# Mutating a minibinder against a UVR domain-containing protein

The target was the UVR domain-containing protein from a Spirochaetota bacterium.

Target sequence: MLQYRPYIRRMNAISKAMVLLGKEDTSRAMKELEKGMADIEALPPVSTAIFEFEKIRSIQHISQVISQMKSAESGSQVMKGFKERLSEELSRAIESEDYERAAGIRDRLRKLS

Starting binder sequence: MSLIELARKIKRRVRRFRRKHGPDDPRVRDYETLVDALIVALDHNEEAEKRIKSPKNKRIYRILKKFFYQSVREFYDDIKNL

Predicted starting complex, target first:
């Protein structure tokens, strides 16, 4: 068991994150992955090639998962920022009674939904 | 090959290894613990996917599922010649 501890911790971390995604709790899912990686780093060493291989592979694997999740989240944040700017322009257009511009902005926001 | 089919192959290989080497072999304990963890994870993951409604979270879930499958595939590849 000792030499496969890195693999087991990786599987547990990913599985817990998947369950948390089922609850739509992406923040806790990310924290479980980060905790899993830290736990693997902290494992007492076992003098086998399998342990070292699984430790390196599991840390790299979880790191890639975290990176891809952050990339997916950043893309959503950029779109949110763009939508916020469009909503501000819509409000300004309405305040200025520029209803032609307001209608154009509203159409753009509808397309982004 | 589906994840369930892969898990069945892993379980069959570990059961055969247990018969050959006995339940007290440390490697048998390691492999059985891995199989048990795999089965629990499969049960939990299947139900979790059905509850996701957010398109963003479905995309994130598919990323997790891809890496989970890759991890199970690695285990099978390690033990398929036992």
């Amino acid at each position: 068991m000792l030499q496969y501890r890195p693999y087991i911790r990786r599987m547990n971390a990913i599985s817990k994150a998947m369950v948390l995604l089922g609850k739509e709790d992406t923040s806790r899912a990310m924290k479980e992955l980060e905790k899993g990686m830290a736990d693997i780093e902290a494992l007492p060493p076992v003098s086998t090639a399998i342990f070292e291989f699984e430790k390196i592979r599991s840390i790299q694997h979880i790191s890639q998962v975290i990176s891809q999740m952050k990339s997916a989240e950043s893309g959503s944040q950029v779109m949110k920022g763009f939508k916020e700017r469009l909503s501000e322009e819509l409000s300004r257009a309405i305040e200025s009674e520029d209803y032609e511009r307001a209608a154009g902005i509203r159409d753009r926001l509808r397309k982004l939904s | 090959m589906s994840l369930i089919e892969l898990a069945r192959k892993i379980k069959r290989r570990v059961r055969r290894f247990r018969r050959k080497h006995g339940p007290d072999d440390p490697r048998v304990r390691d492999y059985e613990t891995l199989v048990d963890a795999l089965i629990v994870a499969l049960d939990h993951n299947e139900e979790a996917e059905k509850r996701i409604k957010s398109p963003k979270n479905k995309r994130i879930y598919r990323i997790l599922k891809k890496f989970f499958y890759q991890s199970v595939r690695e285990f099978y590849d390690d033990i398929k010649n036992l």

All structures and outcomes described here were computed, and none was measured in an experiment.

## Helices 2 and 3 and the connecting loop

Trial 1 introduced p.Tyr31Asp and p.Asn57Asp into the starting binder. The predicted outcome was a large loss of affinity. Binder Asn57 had hydrogen-bonded to target Glu24 and Thr26, whereas Asp57 kept only the Thr26 bond, plausibly because the two carboxylates repelled each other. Binder position 31 exchanged a glancing contact with target Tyr4 for packing against Ile8. Either mutation could have been responsible, and the starting binder remained the working design.

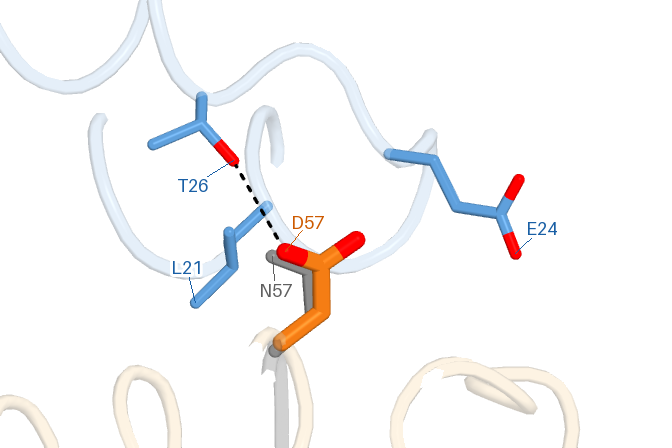
The p.Asn57Asp site, with the old side chain in gray, the new one in orange, and target Leu21, Glu24 and Thr26 in blue. These views use one predicted model apiece and draw its polar contacts as dashes; the description keeps to bonds found in a majority of the models.

Trial 2 evaluated p.Arg51Ser, p.Ile60Glu and p.Phe67Val. This binder was predicted to bind more weakly than the working design and was dropped. Binder Val67 lost the phenylalanine's contacts with target Gln64 and Gln68 and the backbone hydrogen bond to His61. Binder Glu60 left target Leu21 and placed a charge against Met69, while position 51 stayed peripheral. Reduced hydrophobic coverage was a likely cause.

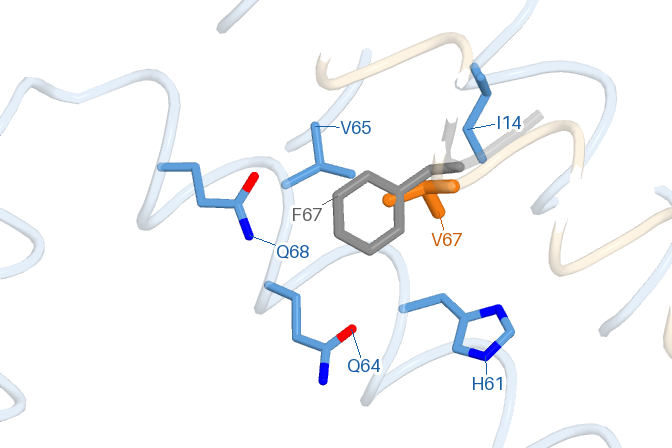
The p.Phe67Val site with target Ile14, His61, Gln64, Val65 and Gln68.

When the binder carried p.Lys53Tyr and p.Phe67Tyr in trial 3, its affinity was expected to fall. Binder position 53 kept its backbone hydrogen bond to target Glu24. Binder Tyr67 preserved the phenylalanine's contacts and added a hydrogen bond to target Gln68. The contacts did not explain the loss, and neither mutation was kept.

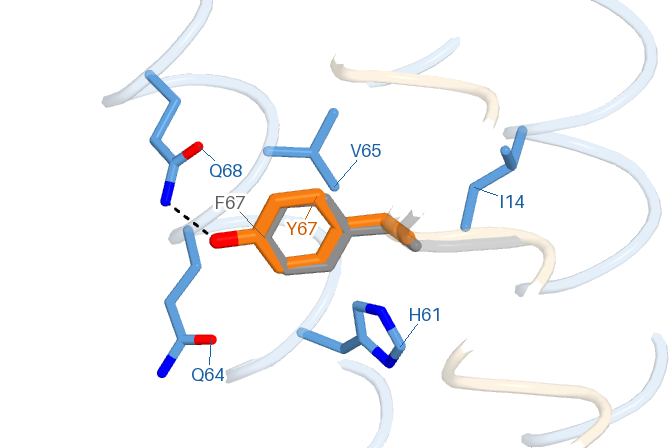
The p.Phe67Tyr site with target Ile14, His61, Gln64, Val65 and Gln68.

Applied together in trial 4, p.Ala41Arg, p.Ser54Lys and p.Leu64Glu were predicted to be highly detrimental to binding. The variant could not be placed reliably on the target, so its contacts were unknown, and it was discarded. Binder Leu64 had nestled among target Ala17, Met18, Leu21 and Met69. Burying a carboxylate there would probably be costly, although the larger, charged side chains at binder positions 41 and 54 may also have interfered.

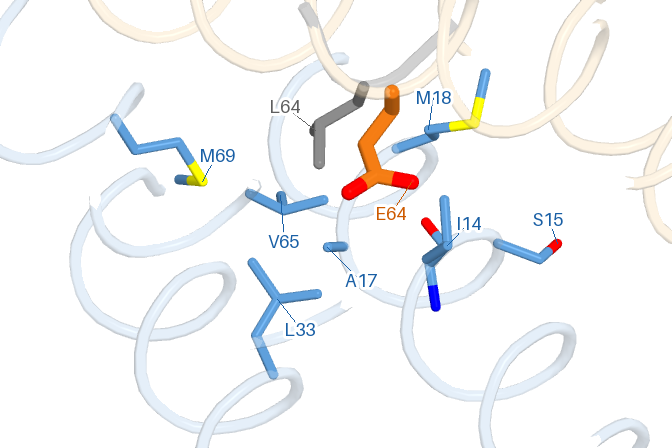
The p.Leu64Glu site, with the variant laid onto the earlier design's pose, near target Ile14, Ala17, Met18 and Met69.

For p.Ala41Val and p.Leu64Glu in trial 5, predicted binding was sharply down. The binder shifted, and its Glu64 gave up target Ala17, Leu21 and Met69, lying instead against Met18 and Val65 and hydrogen-bonding to His61. Binder Val41 rested on target Ser15, which alanine had only grazed. The glutamate shared with trial 4 was the likeliest cause, though it was never tested alone. The working design was unchanged.

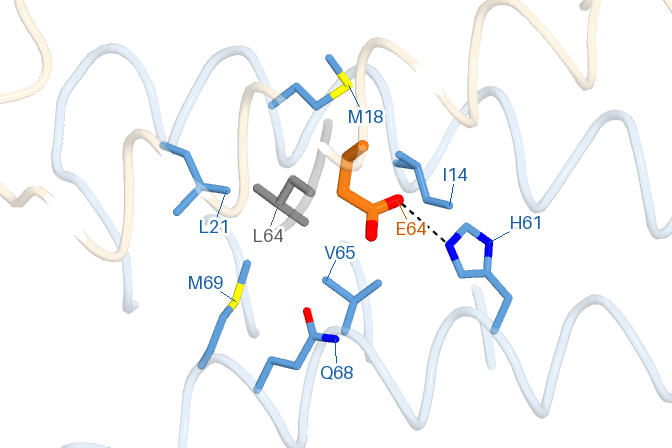
The p.Leu64Glu site with target Met18, Leu21, His61, Val65 and Met69.

In trial 6, the variant with p.Leu34Met and p.Ile52Val was modelled to form a tighter complex than the working design. Binder Met34 met the same target residues as leucine had, Tyr4, Tyr7 and Ile8, and its flexible, unbranched chain may have fitted them better. Binder Val52 kept target Leu21 but released Gly22, which binder Arg51 now contacted. Neither mutation could be credited separately, and both entered the working design.

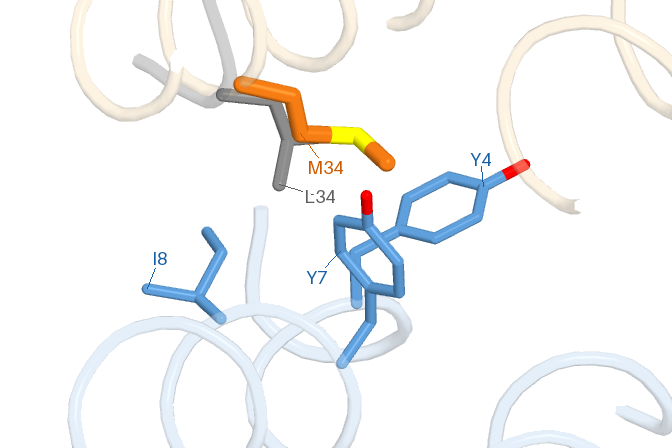
The p.Leu34Met site with target Tyr4, Tyr7 and Ile8.

## The charged end of helix 3 and other sites

Trial 7 combined p.Glu74Arg and p.Asp78Glu. The predicted outcome was a large loss of affinity. Binder Glu74 had formed salt bridges with target Arg10 and Arg57, whereas Arg74 paired with target Glu54 and lay against Phe53. Binder Glu78 traded the aspartate's bridge to target Arg57 for packing and a hydrogen bond with Tyr4. The new interactions apparently did not compensate for abandoning the target's arginines, and the pair was rejected.

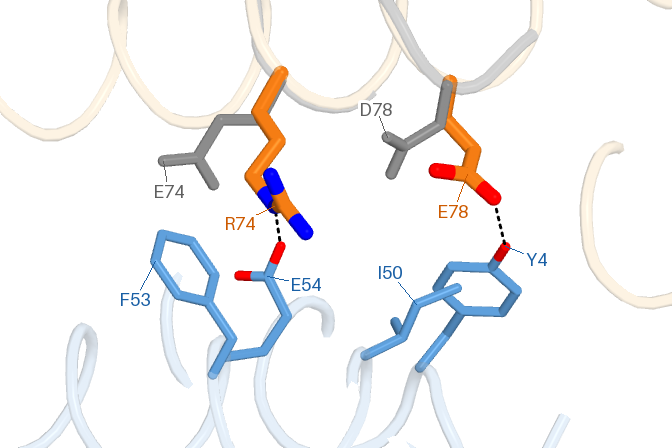
The p.Glu74Arg and p.Asp78Glu sites, with the old binder laid onto the new pose, beside target Tyr4, Ile50, Phe53 and Glu54.

Trial 8 evaluated p.Asn45Gln, p.Ile60Leu and p.Glu74Gln. This binder was predicted to bind more strongly and became the working design. Binder Gln45 preserved the hydrogen bond to target Ser15 and the contact with Met18. Binder Leu60 kept target Met69 but left Leu21, while binder Tyr61, Leu64 and Phe75 gained contacts with target Leu21, Ile14 and Tyr7, respectively. Binder Gln74 lost the salt bridges yet hydrogen-bonded to target Arg10 and still lay against Arg57. A negative charge there was evidently dispensable, although the source of the gain was not isolated.

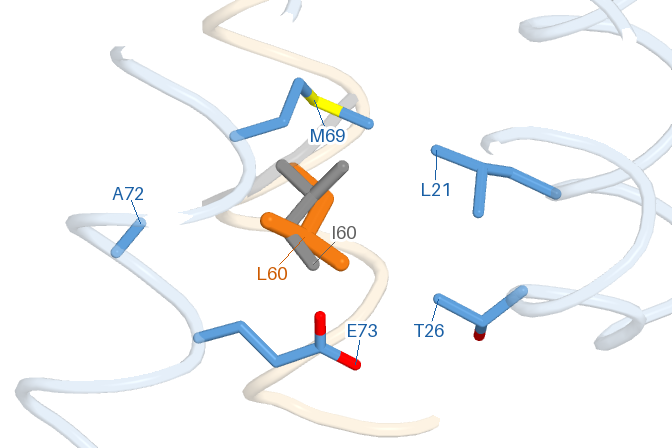
The p.Ile60Leu site with target Leu21, Thr26, Met69, Ala72 and Glu73.

With p.Arg29Leu, p.Gln70Ile and p.Asp78Glu in trial 9, affinity was expected to hold steady. Binder position 29 made no lasting contact, and Ile70 sat more firmly against target His61 than glutamine had. Binder Glu78 again exchanged target Arg57 for Tyr4. Its tolerance here suggested that binder Arg74 had been the larger problem in trial 7. None of these mutations was retained.

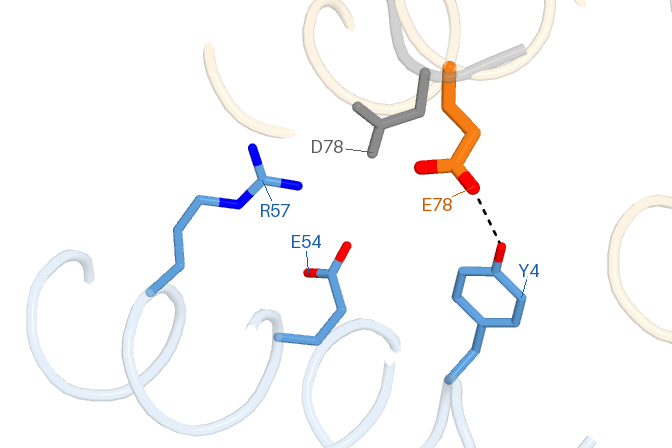
The p.Asp78Glu site with target Tyr4, Glu54 and Arg57.

## Around the target's amino terminus

In trial 10, p.Thr33Ala, p.Glu46Arg and p.Arg51Lys were predicted to be neutral for binding. Binder Ala33 and Lys51 maintained the contacts with target Met1 and Gly22, respectively. Binder position 46 had no steady partner before or after, which probably explained why its charge could be reversed. The working design stayed as it was.

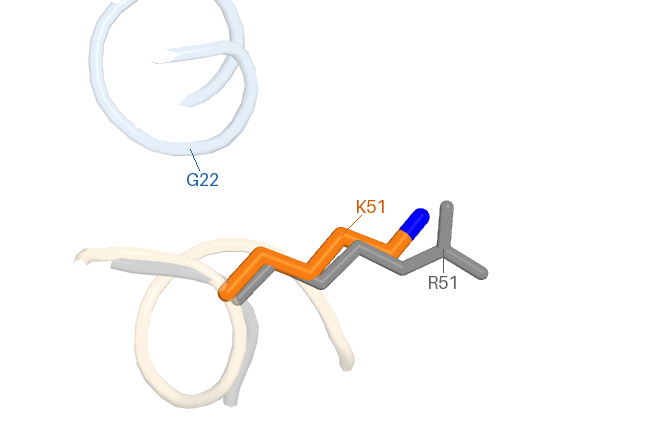
The p.Arg51Lys site with target Gly22.

For p.Met34Glu, p.Arg51Lys and p.Phe67Leu in trial 11, computed binding was down. The binder shifted, and its Glu34 kept target Ile8 but lost Tyr4 and Tyr7. Binder Leu67 touched only target His61, without the backbone hydrogen bond. Because the lysine had been tolerated in trial 10, suspicion fell on the charge at position 34, the missing ring at position 67, or both. The variant was set aside.

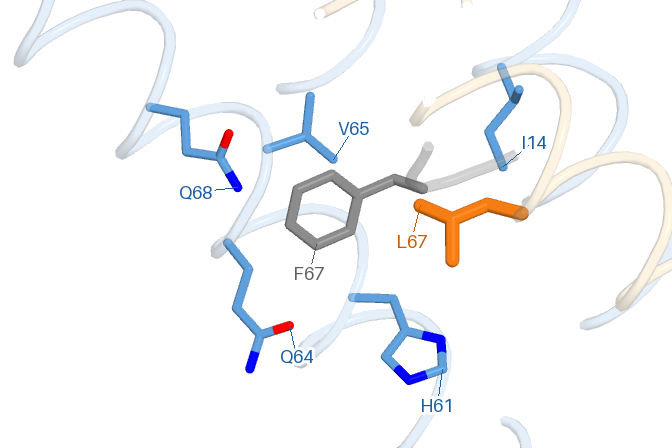
The p.Phe67Leu site with target Ile14, His61, Gln64, Val65 and Gln68.

In trial 12, the variant with p.Asp30Asn and p.Phe75Tyr was modelled to form a looser complex and was not adopted. Binder Asn30 touched target Met1 but lacked the aspartate's hydrogen bond to its backbone. Binder Tyr75 reached beyond target Tyr7 to Tyr4 and Met11, while binder Met34 lost both target tyrosines. The larger side chain may have displaced useful packing, or the missing hydrogen bond may have mattered.

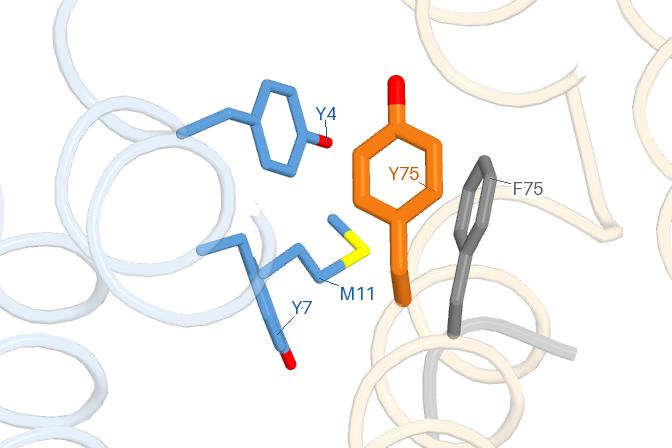
The p.Phe75Tyr site with target Tyr4, Tyr7 and Met11.

## The surface around target Met18

Trial 13 paired p.Val40Ile with p.His44Ala. The predicted outcome was no appreciable change in affinity. Binder position 40 remained without a steady contact, and position 44 only brushed target Val19 with either side chain. Both appeared peripheral, and the mutations were not carried forward.

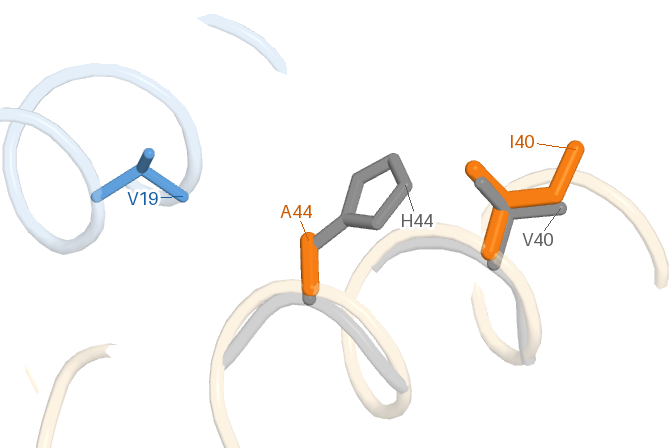
The p.His44Ala and p.Val40Ile sites with target Val19.

Trial 14 evaluated p.Arg51Lys and p.Tyr61Leu. This binder was predicted to bind about as strongly as the working design, which it did not replace. Binder Lys51 still met target Gly22, and binder Leu61 kept target Met18 while losing Leu21. The hydrogen bond to target Ser15 passed from binder Gln45 to His44, so gains and losses may have balanced.

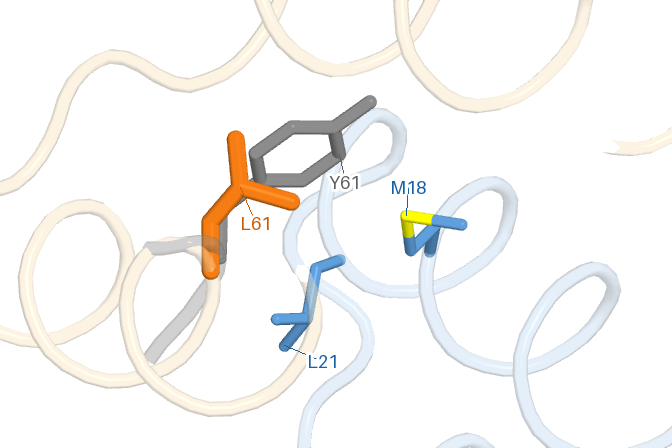
The p.Tyr61Leu site with target Met18 and Leu21.

When the binder carried p.Arg29Leu, p.Val40Ile and p.Tyr61Leu in trial 15, its affinity was expected to stay level. Binder Leu29 found no stable partner, Ile40 skimmed target Ser15, and binder Leu61 again held target Met18 without Leu21. This supported the inference that position 61 did not require an aromatic ring. The working design was retained.

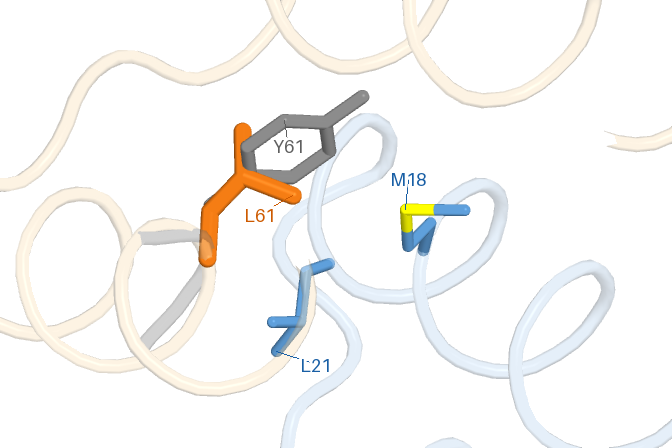
The p.Tyr61Leu mutation beside target Met18 and Leu21.

Applied in trial 16, p.Ala37Val, p.Gln45Phe and p.Tyr61Phe were predicted to be neutral for binding and were not kept. Binder Val37 engaged target Ile8 as binder Met34 released it. Binder Phe45 retained target Met18 but lost the hydrogen bond to Ser15, which binder His44 supplied, perhaps in compensation. Binder Phe61 still covered target Met18 and Leu21, suggesting that the tyrosine hydroxyl had contributed little.

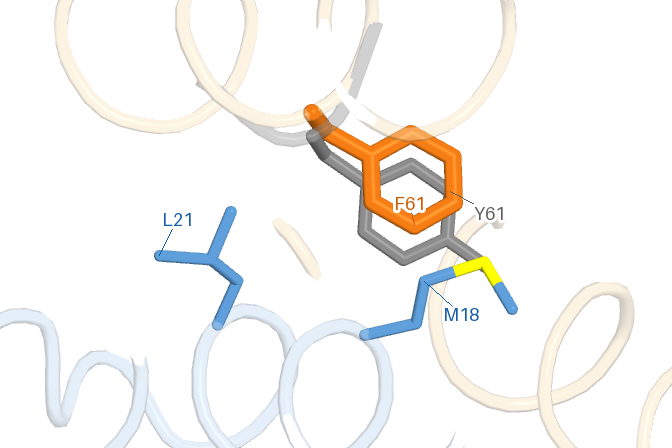
The p.Tyr61Phe site with target Met18 and Leu21.

For p.Val40Ile and p.Phe68Val in trial 17, predicted binding was down. Binder Phe68 had spanned target Met11, Ile14 and Met18, but valine no longer reached Met11. Binder Ile40 made no steady contact and had been tolerated in trials 13 and 15, so the loss of the ring was the probable cause. The variant was rejected.

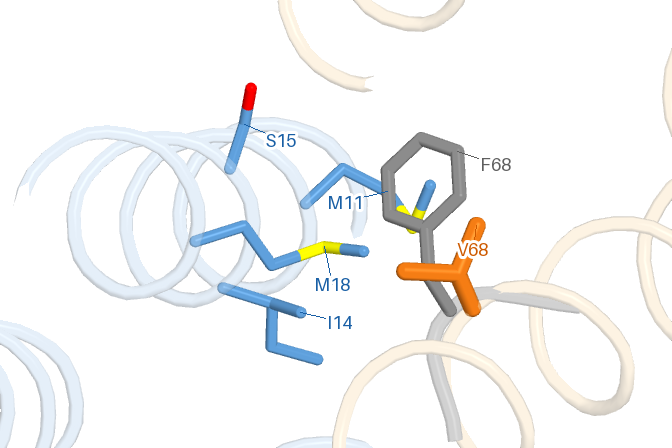
The p.Phe68Val site with target Met11, Ile14, Ser15 and Met18.

## The whole interface

The best design was that of trial 8, carrying p.Leu34Met, p.Asn45Gln, p.Ile52Val, p.Ile60Leu and p.Glu74Gln. It was predicted to bind far better than the starting binder, and its interface was modelled with confidence.

Final binder sequence: MSLIELARKIKRRVRRFRRKHGPDDPRVRDYETMVDALIVALDHQEEAEKRVKSPKNKRLYRILKKFFYQSVRQFYDDIKNL

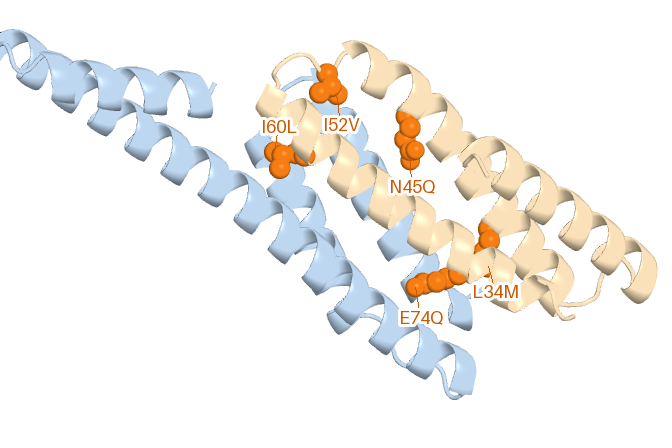
The whole final complex, with the target in pale blue, the binder in pale orange, and side chains that differ from the start as orange spheres.

The predictions favored a hydrophobic center on binder helix 3. Leu64 occupied the patch around target Ala17, Met18, Leu21 and Met69, with binder Leu60 alongside. Phenylalanine suited binder position 67, against target His61, Gln64, Val65 and Gln68, and position 68, against target Met11, Ile14 and Met18. Binder Met34 and Val52 extended the nonpolar surface toward target Tyr4 and Leu21, respectively.

Around this center, the favored design had polar partners: binder Asp30 for the target Met1 backbone, binder Asn57 for target Glu24 and Thr26, and binder Gln74 for target Arg10. Binder positions 29, 33, 40, 44, 45, 46 and 61 were among those that tolerated the substitutions tried.

The predictions disfavored variants with acidic side chains at binder positions 31, 34, 57, 60 or 64, arginine at 74, or smaller residues at 67 or 68. Variants with tyrosine at 67 or 75 also fared worse despite added contacts. Because mutations always came in groups, these assignments remained inferences. Overall, the predictions favored conservative adjustments that kept the phenylalanine rings in place and charge out of the hydrophobic center.